Antibody Fv swaps against the ribosomal silencing factor RsfS

Target, RsfS from the FCB group: MESLQFAKLISELTKIKKAYNIKIIDLKNVSNIADYFVICSADSDRQVKAIADEVDKNLIERGIKCFHREGYETLNWIIMDYFDVVLHIFRAESRNYYNLEKLWGDAPTINIPDN

Starting Fv: VH: EVQLQQSGAELVRPGASVKLSCTASGFTSILYAIHWVKQRPEQGLEWIGRIIPVFGSTEYDPSFQGKATITADTSSNTAYLELSSLTSEDTAVYYCTRGEDIFKDEMLYWGQGTSVTVSS VL: DIQMTQSPASLSASVGETVTITCRASGNIRKDLAWYQQKQGKSPQLLVYNADSLADGVPSRFSGSGSGTQYSLKINSLQPEDFGSYYCQHDDFLQPSTFGGGTKLEVK

Folding the sequences together gives this model.
């Protein structure tokens, strides 16, 4: 699976538990961390956890394991590292506070429509 | 000026524990990892582990599981390395180190090192 | 669990020579590799990150290269201040890190 297609798949999986403000950041010419970041927002700790669990479950069913995960204990910001794509699930206030989008402001971005 | 300042040299007996500190100043990013690195006399560098204070999460090299405990106090910008059940194999210099942030975590900044000597 | 095999363990060279130090990873590390210099009695210093990017202030006579499992640090026209120890390191995003065994570069 091409890495952009994978980033778009992850973006759609986050919508199952109502993630919003979904953005894909293209890192391929900016960083070696990953090809893409997927960044999304949630309104509660419970929703952050639900999004993470749903994405993990769906990808496991497809034989794709999360390589590394951070923030699951605090639920303000979860990082799920899928190697070519890193998913960031934020409480809305935490997203504004840490401002990852500004840090990568030179990178091309794609806004994924809510549904 | 950015700095990592480590605590002073320790002379300890076998079987004891020691807790080393590393205090950061001048850094602007709160999204960072603090790593600890061991270097025995005339030997290479060994990665012990790291803490990411924002997440409160730690990772350790398997050879340091049960030996090392890494903690942090964000209010004082201080990370700690505790070594338990000390033996002569623990005699080393211990460095703390960090990058700019968790996305640029190359070990650009190093403390001066803390010498630990375990003798009977 | 990636292991790093660094060679040679020691190397003697004269000022003005060009030297190459190598690291082999036990698996593909996709250029997540750094090089450090350590002078006697001092803390290590970052030279190269992401296999081939020079850290700020590092002289251009240093260069890193490699991909997959094979990586090299080259020092062109060796200077007196370049003698010391060199280490490679694999450092994947948020994962445990691994250092190579080191190379002691001595004056001949």
């Amino acid at each position: 699976m091409e890495s952009l297609q994978f980033a778009k798949l992850i973006s759609e999986l986050t919508k199952i538990k109502k993630a919003y403000n979904i953005k894909i950041i293209d890192l391929k010419n900016v960083s070696n961390i990953a090809d893409y970041f997927v960044i999304c927002s949630a309104d509660s700790d419970r929703q952050v956890k639900a999004i993470a669990d749903e994405v993990d479950k769906n990808l496991i069913e497809r034989g794709i394991k999360c390589f590394h995960r951070e923030g699951y204990e605090t639920l303000n910001w979860i990082i799920m590292d899928y190697f070519d794509v890193v998913l960031h699930i934020f409480r809305a206030e935490s997203r504004n506070y840490y401002n990852l989008e500004k840090l990568w402001g030179d990178a091309p971005t794609i806004n994924i429509p809510d549904n | 000026e950015v700095q990592l300042q480590q605590s002073g040299a320790e002379l300890v007996r076998p079987g004891a524990s020691v807790k080393l500190s590393c205090t950061a100043s001048g850094f602007t990013s709160i999204l960072y990892a603090i790593h600890w690195v061991k270097q025995r006399p005339e030997q290479g560098l060994e990665w012990i582990g790291r803490i990411i204070p924002v997440f409160g999460s730690t990772e350790y090299d398997p050879s340091f599981q049960g030996k090392a405990t890494i903690t942090a106090d964000t209010s004082s910008n201080t990370a700690y390395l505790e070594l338990s059940s000390l033996t002569s194999e623990d005699t080393a210099v211990y460095y703390c180190t960090r990058g700019e942030d968790i996305f640029k975590d190359e070990m650009l900044y190093w403390g001066q090192g803390t010498s630990v000597t375990v003798s009977s | 669990d990636i292991q790093m095999t660094q060679s040679p363990a020691s190397l003697s060279a004269s000022v003005g020579e060009t030297v190459t130090i190598t690291c082999r990873a036990s698996g593909n590390i996709r250029k997540d590799l750094a090089w450090y210099q350590q002078k006697q009695g001092k803390s290590p210093q970052l030279l190269v990150y992401n296999a081939d990017s020079l850290a700020d202030g590092v002289p251009s006579r240093f260069s890193g290269s490699g991909s997959g499992t094979q990586y090299s640090l080259k020092i062109n026209s060796l200077q007196p201040e370049d003698f010391g120890s060199y280490y490679c390191q694999h450092d994947d995003f948020l994962q445990p890190s691994t250092f190579g065994g080191g190379t002691k570069l001595e004056v001949k």

The site combines a hydrophobic patch (Ile33, Phe37, Trp77, Ile79, Val86, Leu100, Leu103, Trp104) with helical Tyr97 and Tyr98, strand residues Phe67, His68, Glu70 and His88, and loops carrying Asn32, Asp35, Phe83 and Asp84. H: and L: mark heavy- and light-chain residues, numbered sequentially rather than by an antibody scheme; unprefixed residues are the target's. All structures and binding effects here are computed, with nothing measured experimentally. Each mutant is built from and compared with the incumbent, the best design so far.

1. H:L31I is predicted to be helpful, and the mutant becomes the incumbent. This CDR-H1 residue lies against Trp77 and Tyr98 both before and after. Isoleucine branches closer to the backbone and may fit those rings differently, but the unchanged partners leave the gain unexplained.

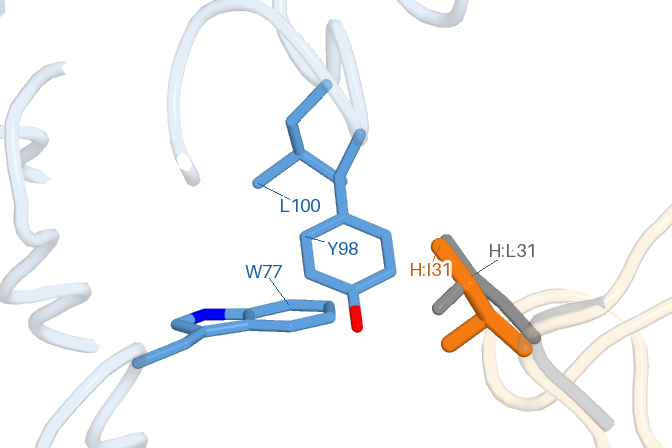
H:L31I beside Trp77, Tyr98 and Leu100, with the old side chain gray, the new one orange and the target's residues blue. These views use one predicted model apiece and draw its polar contacts as dashes; the text counts only contacts that most of the models share.

2. H:I30Y with L:F93D gives a large predicted loss. In the incumbent, H:Ile30 touches Tyr97 and Tyr98, while L:Phe93 in CDR-L3 covers Ile33 and Val86. The mutant cannot be placed reliably on the target. Either a bulky ring in CDR-H1 or a charge against hydrophobic side chains could be responsible, and this pair cannot separate them.

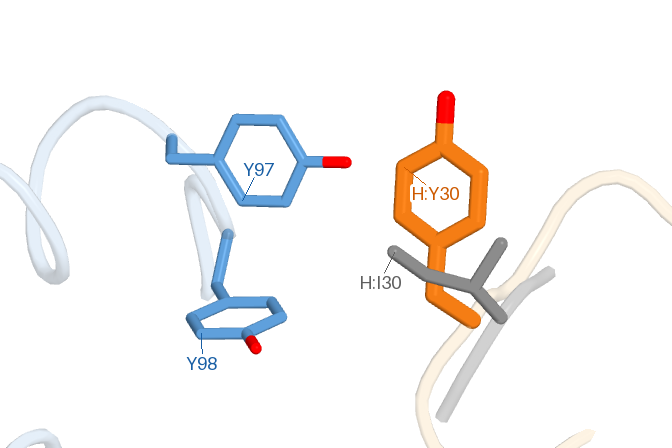
H:I30Y shown with Tyr97 and Tyr98.

3. With L:F93L alone, the Fv is expected to be a much weaker binder. Leucine keeps no consistent contact with the target, where phenylalanine reached Ile33 and Val86. Hydrophobicity alone seems insufficient, so the ring's reach and flat face probably matter.

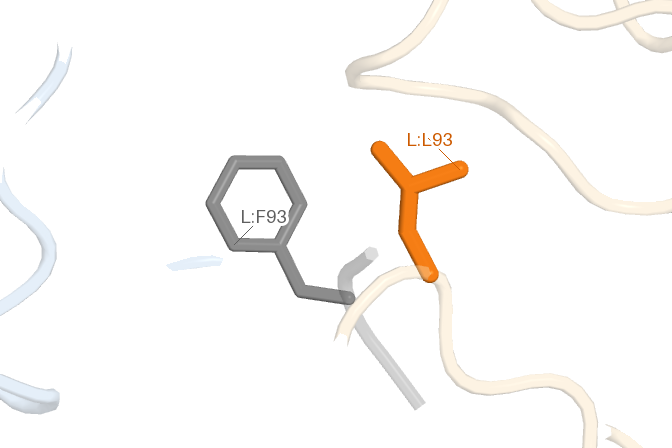
L:F93L, with the old binder overlaid on the new pose and no target residue near enough to draw.

4. L:N50H is predicted to be harmless, with no advantage either. Histidine in CDR-L2 rests against Asn32 just as asparagine did, suggesting that this edge of the interface has room for a ring but does not reward one. The incumbent stays.

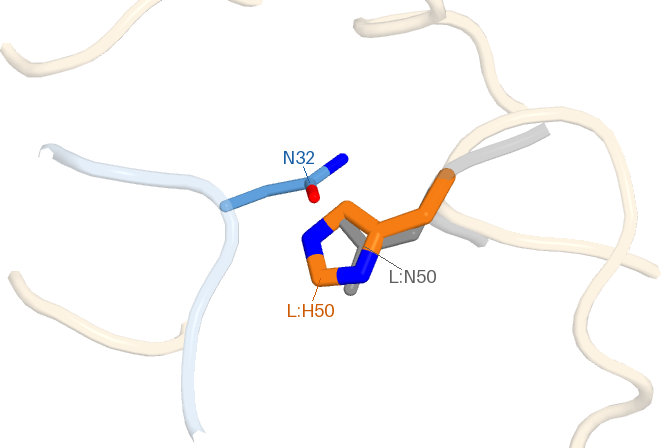
L:N50H next to the target's Asn32.

5. A large predicted loss follows H:I31F. Isoleucine sat against Trp77 and Tyr98, whereas the phenylalanine mutant has no dependable pose. Aromatic neighbors might seem to invite another ring, but the space apparently suits something the size of leucine or isoleucine.

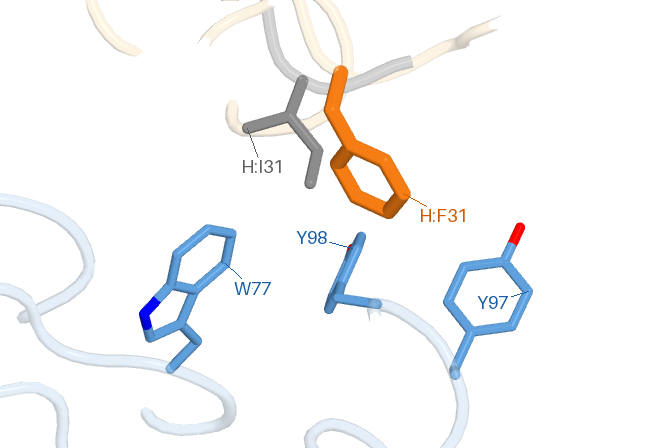
H:I31F overlaid on the earlier design's pose, with Trp77, Tyr97 and Tyr98.

6. H:F103Y with L:R30D is predicted to be very harmful. H:Phe103 in CDR-H3 nestles among Ile33, Phe37, Trp77, His88, Leu100, Leu103 and Trp104, and L:Arg30 in CDR-L1 forms a salt bridge with Asp84 in the incumbent. The mutant's placement is uncertain. Burying a hydroxyl in a greasy pocket and facing Asp84 with another acid are both plausible costs, though neither is tested alone.

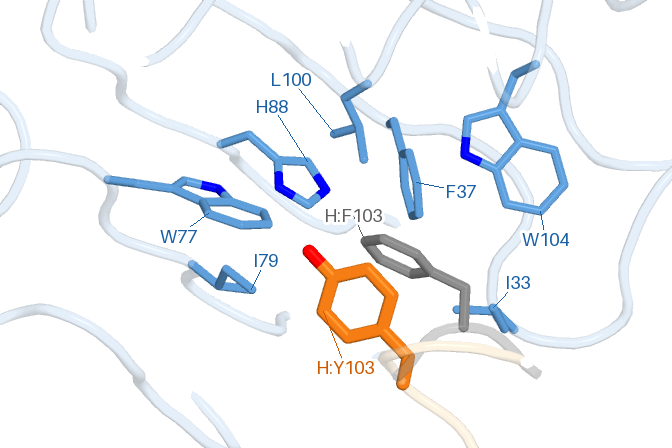
H:F103Y overlaid on the earlier design's pose, among Ile33, Phe37, Trp77, Ile79, His88, Leu100 and Trp104.

7. The H:I30M mutant is expected to be a far weaker binder. Isoleucine's contacts with Tyr97 and Tyr98 give way to a complex that cannot be modelled with confidence. Methionine is also hydrophobic, but longer and more flexible, so this spot may need a compact side chain. That would also fit the tyrosine in mutant 2.

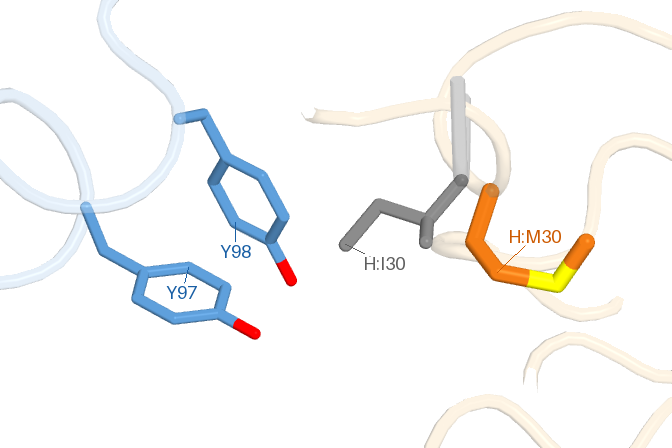
H:I30M alongside Tyr97 and Tyr98.

8. L:N50A leaves predicted binding essentially unchanged. Alanine only grazes Asn32, which asparagine touched more fully. Since both enlarging and trimming this side chain are neutral, the contact probably contributes little, and the incumbent keeps asparagine.

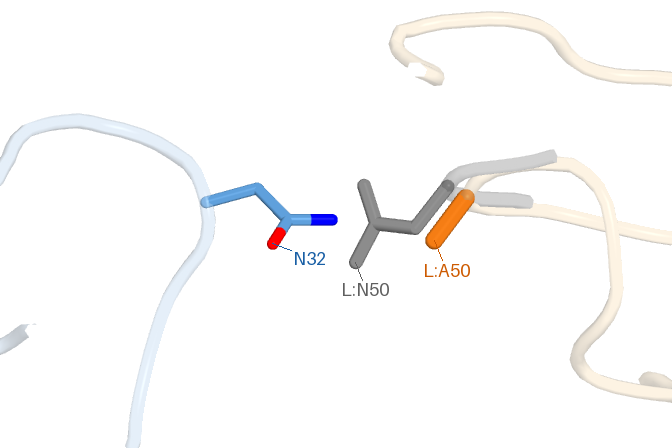
L:N50A near the target's Asn32.

9. H:I30P with L:D32L brings a predicted gain, and both swaps enter the incumbent. Proline keeps the Tyr98 contact but gives up Tyr97. In CDR-L1, leucine settles against the target's Asn32, which aspartate scarcely reached. Proline may steady its loop while staying compact, and leucine adds contact while removing a charge, but the credit cannot be divided.

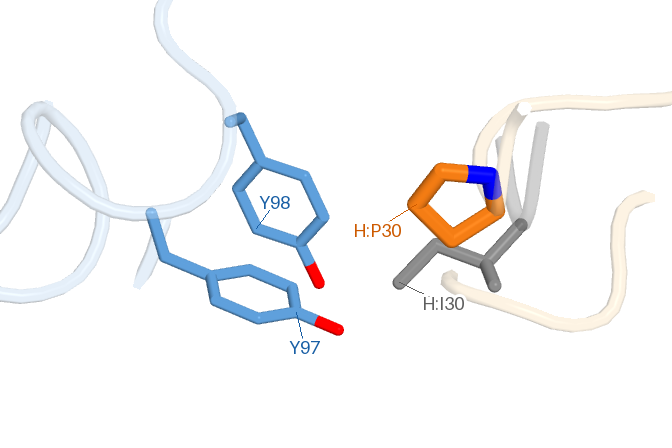
H:I30P shown with Tyr97 and Tyr98.

10. L:D92S is predicted to be helpful and is carried forward. The CDR-L3 aspartate only brushed Phe67, and serine has no lasting target contact. The new interactions belong to L:Arg30, which gains a hydrogen bond to the Asn32 backbone, contact with Ala34 and a salt bridge with Asp35. Removing a nearby negative charge may free the arginine to engage this acidic region.

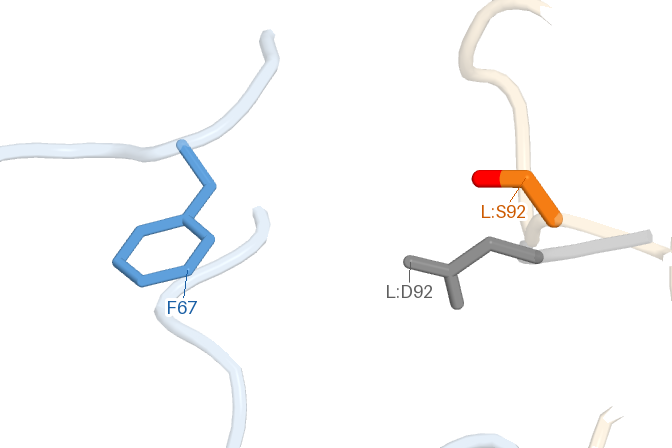
L:D92S in relation to Phe67.

11. Together, H:F103W and L:L94H are predicted to be harmless, and the incumbent stands. Tryptophan retains Phe37, Trp77, His88 and Trp104 and adds Ile79, but loses Ile33, Leu100 and Leu103. In CDR-L3, histidine leaves leucine's partners, His68 and Ile79, to touch Ile33, Phe67, Asp81 and Phe83, hydrogen bonding to Asp81 and the Ile33 backbone. Elsewhere, L:Arg30 and L:Phe93 gain backbone-mediated hydrogen bonds, while the H:Arg50 salt bridge to Glu70 disappears. Gains and losses may cancel, leaving each swap's own effect unknown.

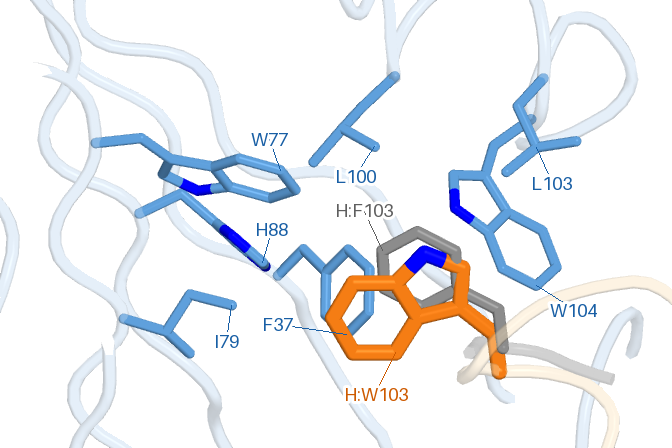
H:F103W among Phe37, Trp77, Ile79, His88, Leu100, Leu103 and Trp104.

12. L:L32W is expected to make a weaker binder. Leucine lies against Asn32 and Ile33 in the incumbent; tryptophan instead hydrogen bonds to the Asn32 backbone and touches Phe83. Meanwhile, L:Arg30 loses its links to Asn32, Ala34 and Asp35. The large ring probably displaces the arginine, costing more than it contributes.

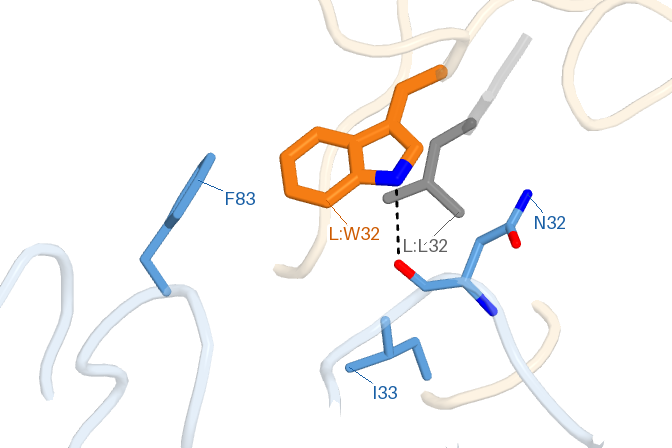
L:L32W beside the target's Asn32, Ile33 and Phe83.

13. For H:F55S, the predicted loss is large. The CDR-H2 phenylalanine spans Glu70, Gly71, Trp77 and Ile79, while serine just skims Trp77 and Tyr98. H:Phe103 also loses Trp77 and His88, and H:Glu59 leaves His68 and ends up near the like-charged Glu70. Despite new light-chain contacts with Ile33 and Phe83, the ring seems necessary to hold the heavy chain in register.

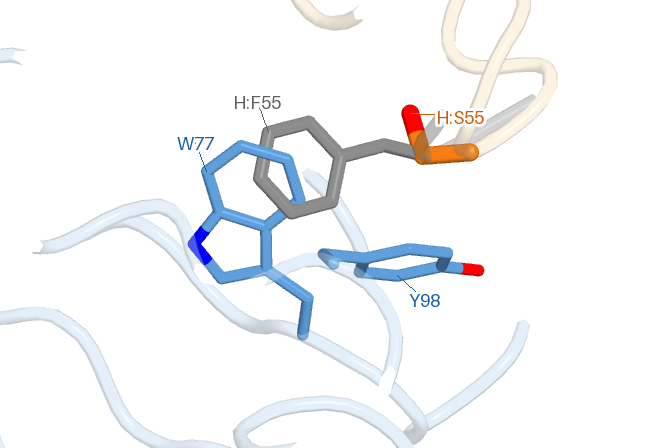
H:F55S with Trp77 and Tyr98, the old binder overlaid on the new pose.

14. L:R30K comes out as predicted to be harmless and is not adopted. Lysine gives up arginine's salt bridges to Asp35 and Asp84 and its contacts with Asn32 and Ala34. It still touches Phe83 and hydrogen bonds to the Ile33 and Phe83 backbones. Those particular salt bridges therefore look replaceable, at least when a long, positive side chain remains.

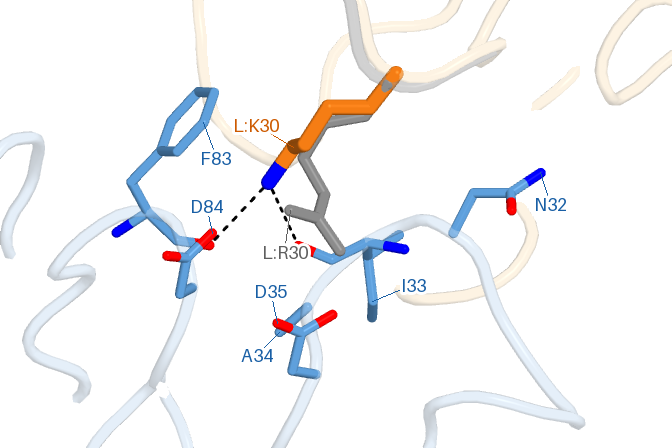
L:R30K near Asn32, Ile33, Ala34, Asp35, Phe83 and Asp84.

15. H:I31L, which reverses the first swap, shows no clear predicted gain or loss. Both residues touch Trp77 and Tyr98. L:Leu94 gains a backbone hydrogen bond to His68, while H:Phe103 loses His88. Isoleucine stays, although its earlier advantage is not evident in this background.

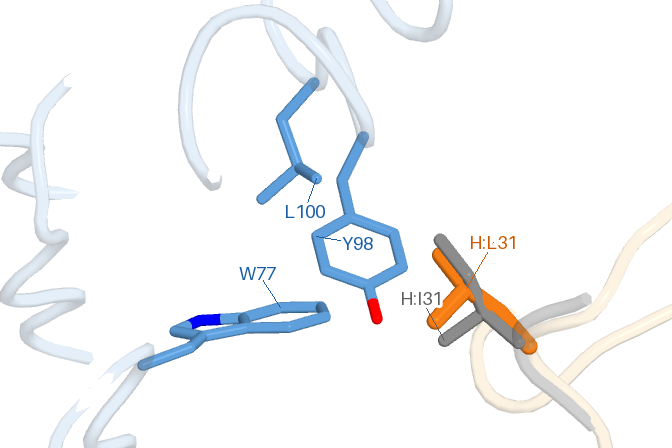
H:I31L beside Trp77, Tyr98 and Leu100.

The best design overall is mutant 10, carrying H:I30P, H:L31I, L:D32L and L:D92S. It is expected to be a much stronger binder than the starting Fv, and its interface is modelled with confidence.

Final Fv: VH: EVQLQQSGAELVRPGASVKLSCTASGFTSPIYAIHWVKQRPEQGLEWIGRIIPVFGSTEYDPSFQGKATITADTSSNTAYLELSSLTSEDTAVYYCTRGEDIFKDEMLYWGQGTSVTVSS VL: DIQMTQSPASLSASVGETVTITCRASGNIRKLLAWYQQKQGKSPQLLVYNADSLADGVPSRFSGSGSGTQYSLKINSLQPEDFGSYYCQHDSFLQPSTFGGGTKLEVK

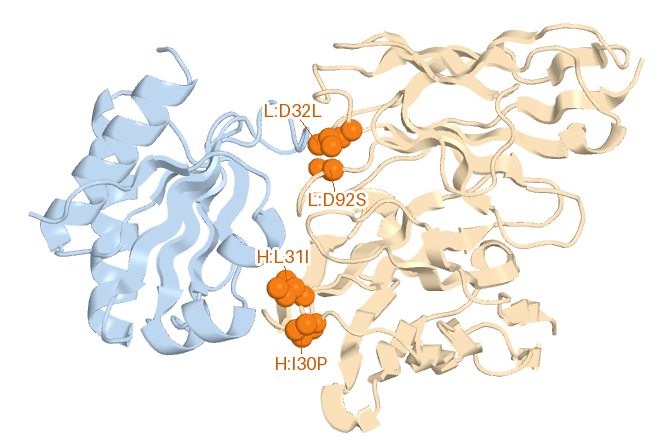
The final complex, with the target pale blue, the binder pale orange and side chains that differ from the start as orange spheres.

Against RsfS, the predictions favor an interface anchored by aromatic rings: H:Phe55 over Trp77 and Ile79, L:Phe93 against Ile33 and Val86, and H:Phe103 in the pocket around Phe37 and Trp104. Shrinking either of the first two is predicted to be very harmful. The case for H:Phe103 rests mainly on its extensive contacts, since it is only swapped in pairs.

Near Tyr98, they favor compact nonpolar residues: proline or isoleucine at H:30, and isoleucine or leucine at H:31. Around Asn32 to Asp35 and Phe83, the preferred combination is arginine or lysine at L:30, leucine at L:32 and serine rather than aspartate at L:92. H:Arg50 and H:Ser57 provide polar partners for Glu70, though neither is varied, and L:50 is permissive.

The things to avoid are long or aromatic side chains at H:30 and H:31, tryptophan at L:32, loss of the anchoring rings and, more tentatively, negative charge in the light-chain loops facing the target's aspartates.